The target is a FIVAR domain-containing protein from Staphylococcus aureus.

Target sequence: LKAQANGAQRVSNAQDVQRNTTELNTAMGQLKHAIADKTTTLASSKYVNADSTKQNAYTTKVTNAEHIISGTPTVVTTPSEVTAAANQVNSAKQELNGDERLRVA

Starting minibinder sequence: MEEAIKKAAELAEREGDPALAMIVDLMEYFYRQGQDNLVRYLIRQFDEFLEEVRRERAESNSN

Predicted structure:
């Protein structure tokens, strides 16, 4: 009876792993989408003419995203951390001020 | 990566544990999708579940 209860709990825990894996997959898709325009962004006036601090913030977040997507050097196990990384890329991208700097130059 | 999944499948069959089999099925699914990061996550989960199964077996043998 105790072994049967432990087995049922382990199956329930495996179902939780399935749910978390599905959520991770969705969050990874969001992260991949956030960096999909990396090459275009790096070539853009928005980036090229931005403050070096803003440039570095964007490239740092993109590099972190690439590590999360590859699963190296570490595997991120929490969907919310992956989603937060996507938000950080998008926020850093929005902070790129190259167009504003060009207008006031 | 394929070698790790094959090993996990063999271990799940030897233990006869349905939770291990579920995790192997997830590994195979996401491997076919090319989602290596998820497969790495699932390998870690499989190892934790396997340790639990082996610990429970050891407890049963000592009781």
């Amino acid at each position: 009876l105790k072994a049967q209860a432990n087995g049922a709990q382990r199956v329930s825990n495996a179902q939780d792993v399935q749910r978390n894996t599905t959520e991770l997959n969705t969050a990874m898709g969001q992260l991949k989408h956030a960096i999909a325009d990396k090459t275009t962004t790096l070539a853009s006036s928005k980036y090229v003419n931005a403050d070096s601090t803003k440039q570095n913030a964007y490239t740092t977040k993109v590099t972190n995203a690439e590590h999360i997507i590859s699963g190296t050097p570490t595997v991120v196990t929490t969907p919310s951390e992956v989603t937060a990384a996507a938000n950080q890329v998008n926020s850093a991208k929005q902070e790129l001020n190259g167009d504003e700097r060009l207008r006031v130059a | 990566m394929e070698e790790a999944i094959k090993k996990a499948a063999e271990l799940a069959e030897r233990e006869g544990d349905p939770a291990l089999a579920m995790i192997v099925d997830l590994m195979e699914y996401f491997y076919r999708q090319g989602q290596d990061n998820l497969v790495r996550y699932l390998i870690r989960q499989f190892d934790e579940f396997l340790e639990e199964v082996r610990r429970e077996r050891a407890e049963s043998n000592s009781n």

All structures and binding outcomes here are in silico predictions, not measurements.

## Variant 1: A19E+E52G

A19E+E52G is predicted to be strongly deleterious relative to the starting design. Ala19, in the binder's second helix, rests against target Arg10 and Val11. Glutamate keeps those contacts, reaches target Ala14 and hydrogen bonds to the Val11 backbone, but binder Asp17, Pro18 and Met22 all lose packing nearby. In the third helix, Gly52 gives up a salt bridge to target Arg10. Crowding at 19 and the lost charge pair could both contribute. The starting design remains the running best.

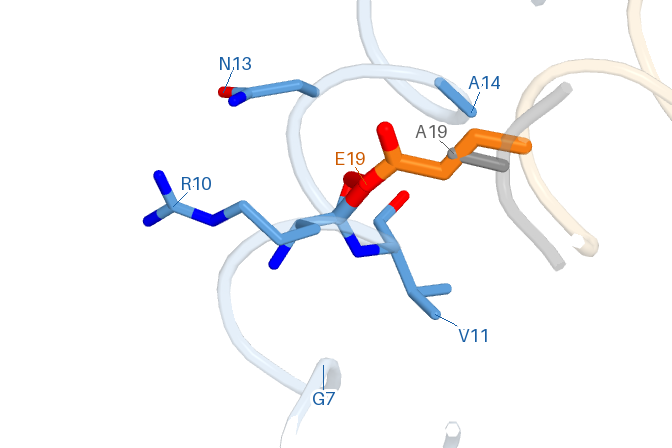
A19E near target Arg10, Val11 and Ala14, with the old side chain in gray, the new one in orange and target residues in blue. Throughout, dashed lines are the polar contacts of just the one model drawn; some don't hold up in repeat predictions, and the text doesn't count them.

## Variant 2: Q35F+Y41L

Q35F+Y41L ranks far lower than the starting design and is dropped. Binder Tyr41, in the third helix, lies against target Thr21, Leu24 and Thr77 and hydrogen bonds to Asn20. Leucine only grazes this patch and cannot form that bond. In the preceding loop, Phe35 trades a hydrogen bond to target Lys32 for packing against Asn25 and Lys32. Either mutation could be responsible.

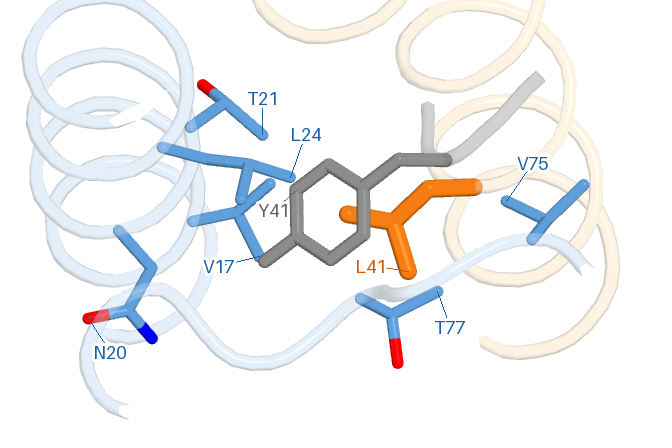
Y41L near target Asn20, Thr21, Leu24 and Thr77.

## Variant 3: F30Q+D36P

F30Q+D36P is predicted to be beneficial. In the binder's second helix, Phe30 covers target Thr21 and Asn25, while glutamine keeps only Thr21. Asp36 has no stable contact, and proline just brushes target Ile69 and Ser70. Binder Arg40 also gains target Gly71, and Tyr41 gains Val17. Proline often suits the start of a helix, as here, and glutamine may suit its polar neighbors, but their effects are not separated. Both mutations enter the running best.

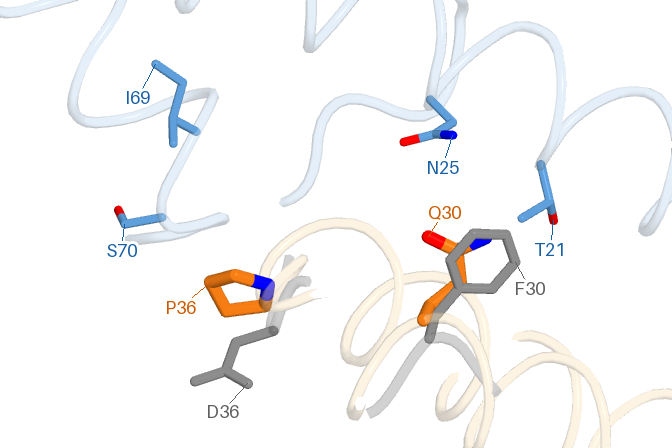
F30Q and D36P with target Thr21, Asn25, Ile69 and Ser70.

## Variant 4: Y41F+F49V

Y41F+F49V is expected to hurt badly. Phe41 preserves the ring's packing on target Val17, Leu24 and Thr77 but lacks the hydroxyl that bonds to Asn20. Further along the binder's third helix, Phe49 spans target Arg10, Asn13, Ala14 and Val17, whereas valine hardly reaches even Arg10. Uncovering that surface is a plausible cause, though the missing hydroxyl may matter too. Neither mutation is kept.

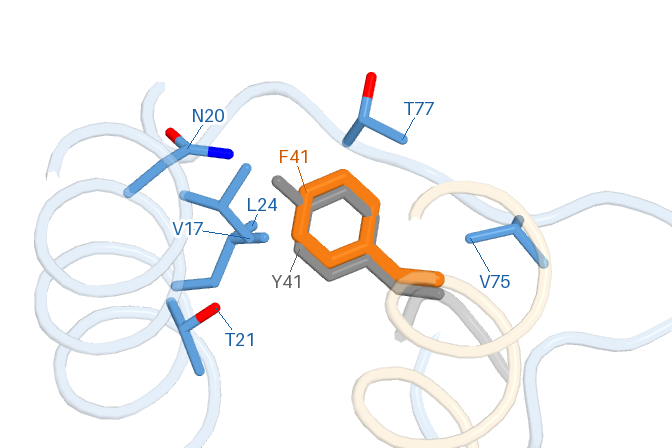
Y41F near target Val17, Asn20, Leu24 and Thr77.

## Variant 5: P36L+N37M

P36L+N37M ranks lower than the running best and is set aside. Leu36 loses proline's light contact with target Ile69 and Ser70. Met37 keeps asparagine's packing on target Met28 and adds Val75, while binder Tyr41 slips off target Val17. The added hydrophobic contact apparently does not offset the changes around the start of the third helix.

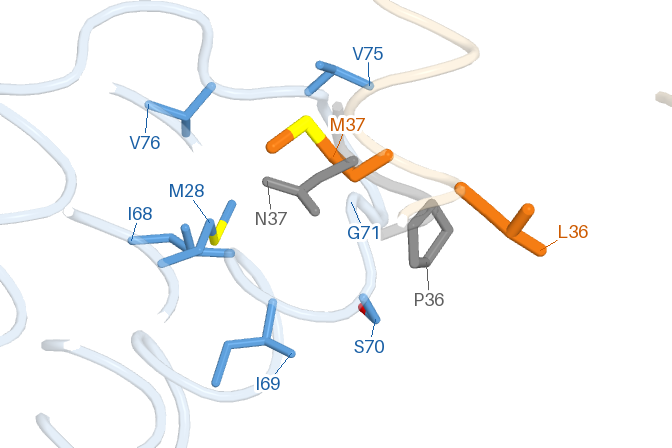
P36L and N37M near target Met28, Ile69, Ser70 and Val75.

## Variant 6: Y41D

On its own, Y41D is predicted to be highly deleterious. Aspartate retains only target Thr77, losing the packing on Val17 and Leu24 and the hydrogen bond to Asn20. Binder Gln35 also loses its bond to target Lys32. A short, charged side chain seems a poor substitute for a ring that covers nonpolar surface and reaches a polar partner. Tyr41 stays.

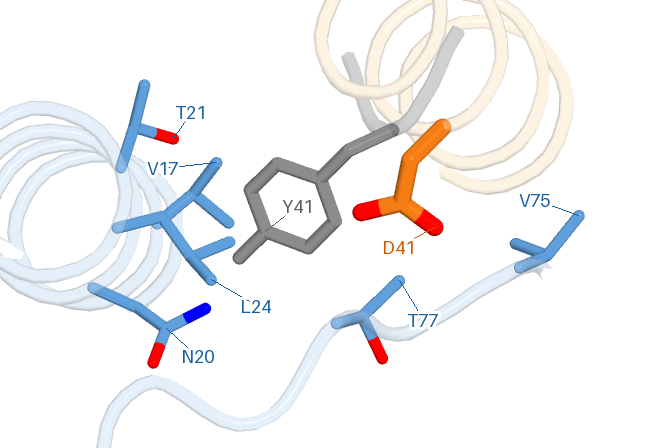
Y41D near target Val17, Asn20, Leu24 and Thr77.

## Variant 7: N37D+Q45K

N37D+Q45K ranks well below the running best. Asp37 still touches target Met28 and adds a salt bridge to Lys32. Lys45, midway along the third helix, lies against target Val17 just as glutamine does. Elsewhere, binder Arg40 loses target Gly71 and Tyr41 loses Val17. Placing charges beside nonpolar residues may be costly, but the contacts do not clearly explain so large a drop. The pair is discarded.

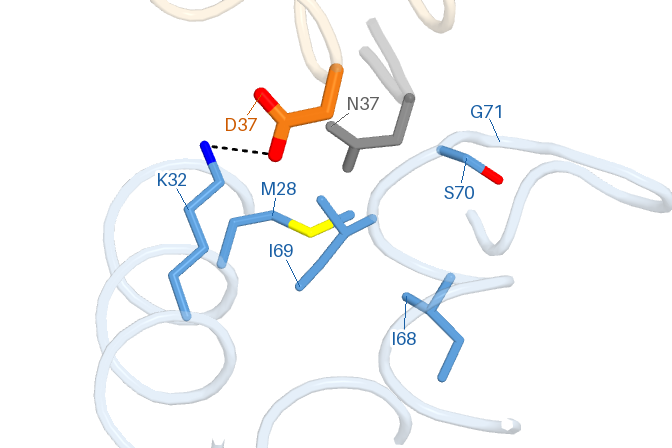
N37D near target Met28, Lys32 and Ile69.

## Variant 8: P18G+L42K

P18G+L42K is expected to hurt substantially, so the running best stands. Pro18, at the start of the binder's second helix, sits against target Val11, and glycine loses that contact along with proline's rigidity. Leu42 only skims target Val17 and Thr21; lysine presses on both and hydrogen bonds to Thr21. Meanwhile, binder Asp17, Gln35 and Asn37 lose contacts at opposite ends of the site, suggesting that the binder sits differently.

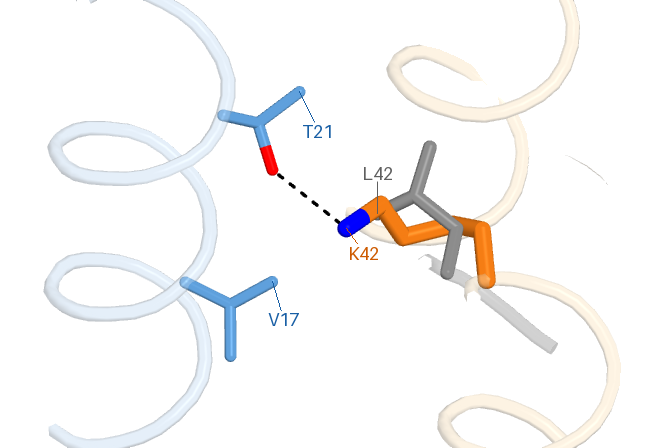
L42K beside target Val17 and Thr21.

## Variant 9: Q35E

Q35E ranks higher and becomes the running best. In the loop between the binder's second and third helices, the hydrogen bond from Gln35 to target Lys32 becomes a salt bridge, and no other contact changes. Glutamate has nearly the same shape as glutamine, so the gain probably comes from adding a complementary charge where the geometry already fits.

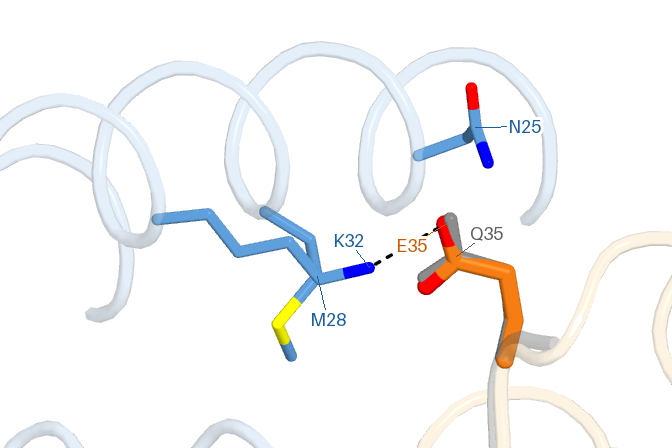
Q35E near target Asn25, Met28 and Lys32.

## Variant 10: N37G+E56D

N37G+E56D is expected to help. Asn37 leans on target Met28 and Ile69, whereas glycine makes a backbone-to-backbone hydrogen bond with Ile69, and neighboring binder Leu38 now reaches Met28. Removing the side chain may let the helix settle closer. Near the far end of that helix, Asp56 keeps glutamate's salt bridge to target Arg10 and its packing on Asn6, but loses the hydrogen bond to Asn6. Both mutations are carried forward.

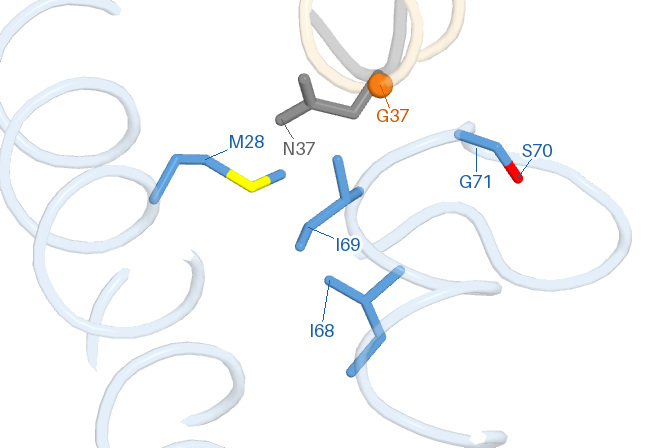
N37G near target Met28, Ile69 and Ser70.

## Variant 11: G34F+L38T

G34F+L38T is predicted to be deleterious and is not retained. Binder loop residue Gly34 scarcely meets target Lys32, and phenylalanine instead lies against Thr21 and Asn25. Leu38 covers target Leu24, Asn25 and Met28, while threonine contacts only Asn25, with a hydrogen bond. The new interactions may not repay the loss of hydrophobic cover, and replacing glycine could also strain the loop.

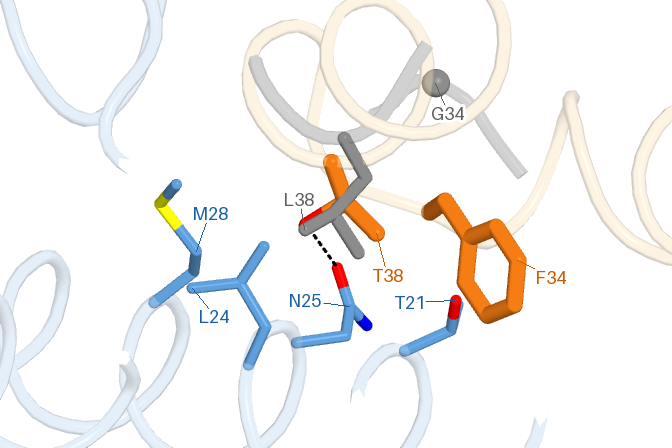
G34F and L38T near target Thr21, Leu24, Asn25 and Met28.

## Variant 12: A19I+E52Y

A19I+E52Y ranks below the running best, which is unchanged. Ile19 keeps target Arg10 but exchanges Val11 for Ala14. Tyr52 abandons the salt bridge to Arg10 and rests against target Leu1 and Gln4. As in variant 1, binder Asp17, Pro18 and Met22 lose packing, and again positions 19 and 52 change together, leaving the cause uncertain.

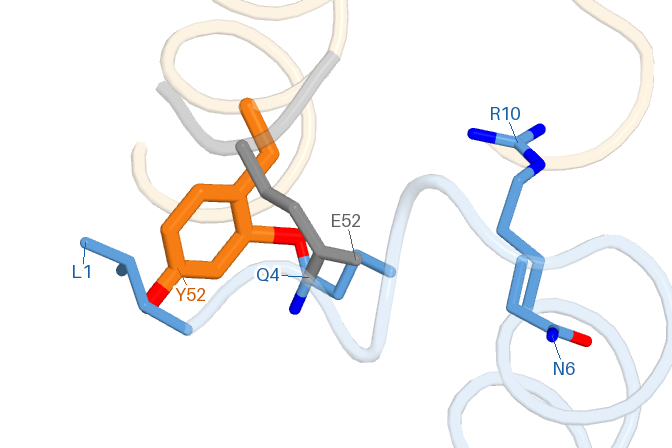
E52Y near target Leu1, Gln4 and Arg10.

## Variant 13: A19F

A19F alone is expected to hurt severely. Phenylalanine touches target Ala14 but loses alanine's contacts with Arg10 and Val11. Binder Asp17 again loses packing on target Arg10, Pro18 on Val11 and Met22 on Gln15. Since this pattern now appears with Glu52 intact, a larger residue at 19 probably pries this end of the second helix away from the target. Ala19 is retained.

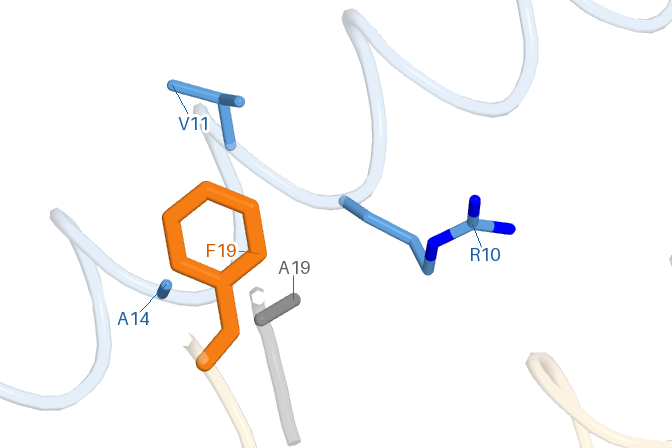
A19F beside target Arg10, Val11 and Ala14.

## Variant 14: G37A+L42F

G37A+L42F ranks much lower, and neither mutation is adopted. Ala37 preserves the backbone hydrogen bond to target Ile69, and Phe42 meets target Val17 and Thr21 more fully than leucine does. However, binder Asp17 loses packing on target Arg10, Leu26 on Val17 and Leu38 on Asn25. Extra bulk at either position may displace the surrounding contacts.

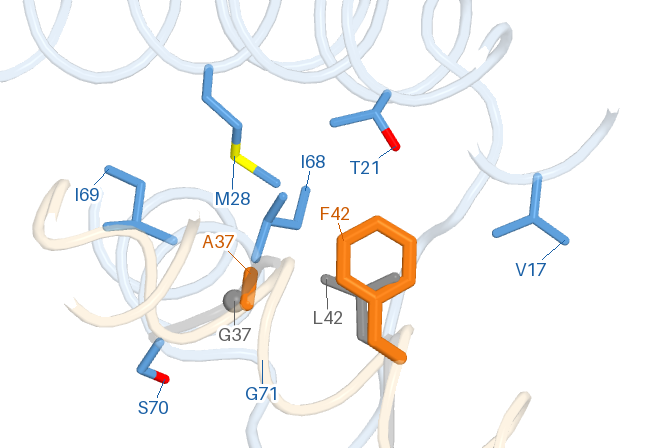
G37A and L42F with target Val17, Thr21, Met28 and Ile69.

## Variant 15: D56E

The reversion D56E is predicted to be neutral. Both acids lie against target Asn6 and form a salt bridge with Arg10, so side-chain length seems unimportant here. This suggests that the gain in variant 10 comes mainly from N37G. The running best keeps Asp56.

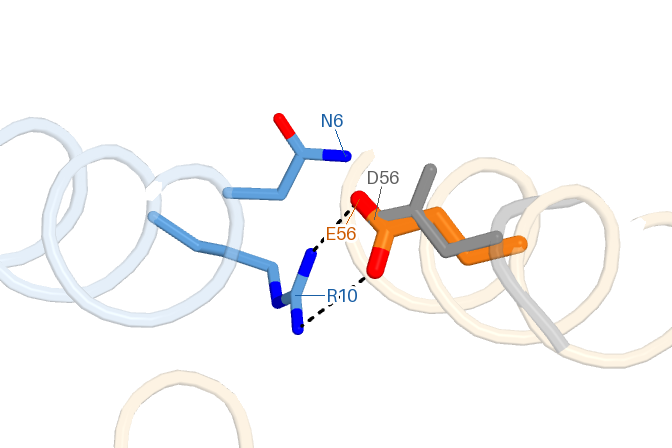
D56E beside target Asn6 and Arg10.

## Variant 16: D56L

D56L ranks about level with the running best and does not replace it. Leucine still touches target Asn6 but cannot form the salt bridge to Arg10, and binder Asp17 loses its packing on Arg10. The charge at 56 appears dispensable, perhaps because other binder acids already serve this arginine.

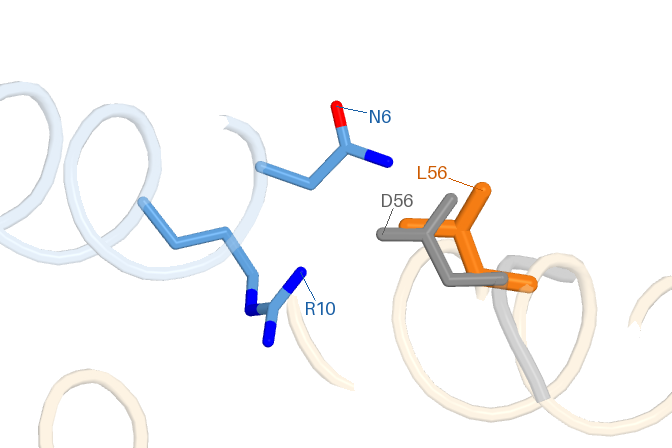
D56L beside target Asn6 and Arg10.

## Variant 17: Y41D+L42I

Y41D+L42I is predicted to be strongly deleterious and is dropped. Asp41 again holds only target Thr77, giving up Val17, Leu24 and Asn20, while Ile42 makes just a glancing contact with target Thr21. Binder Gly37 also loses its backbone bond to target Ile69. Given variant 6, removing the tyrosine is probably enough to explain the result.

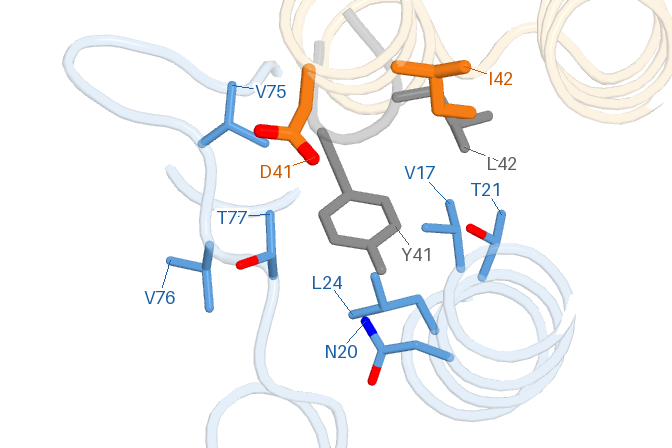
Y41D and L42I near target Val17, Asn20, Thr21, Leu24 and Thr77.

## Final design

The overall best is variant 10, which carries F30Q+Q35E+D36P+N37G+E56D. It ranks far higher than the starting design, and its interface is predicted with confidence.

Final sequence: MEEAIKKAAELAEREGDPALAMIVDLMEYQYRQGEPGLVRYLIRQFDEFLEEVRRDRAESNSN

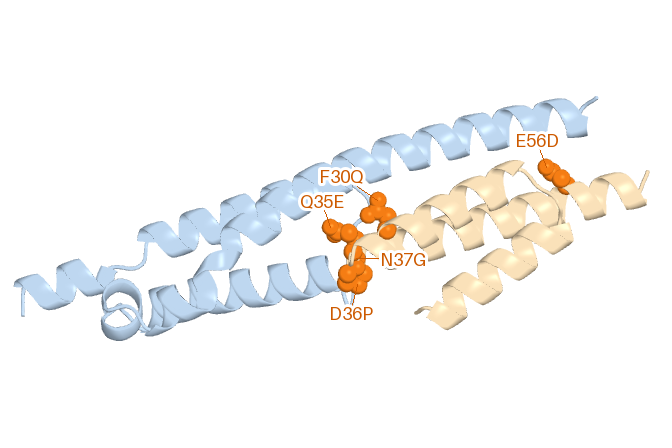
The whole final complex, with the target in pale blue, the binder in pale orange and side chains that differ from the start as orange spheres.

## What the target wants

The predictions favor a binder whose second and third helices cover the target's helical face from Arg10 to Met28. Binder Tyr41 has the clearest support, with its ring over target Val17, Leu24 and Thr77 and its hydroxyl bonded to Asn20. Hydrophobic side chains also appear useful at binder 49, where phenylalanine spans target Arg10 to Val17, and at 38, where leucine covers Leu24 and Met28, although both are only tested in paired mutations.

Close approaches favor small residues: alanine at binder 19 against target Arg10 and Val11, and glycine at 37 against the Ile69 backbone. Proline at 36 and glutamine at 30 are favored as a pair. Glutamate at binder 35 complements target Lys32. Binder Asp17 and Glu52 pair with target Arg10, while position 56 tolerates either acid or leucine.

The predictions argue against enlarging position 19 or putting a short acid at 41 and, less certainly, against shrinking 38 or 49 or adding bulk or charge at 37 or 42. A new contact is not favored in itself, since variants that gain one while disturbing the established packing repeatedly rank lower.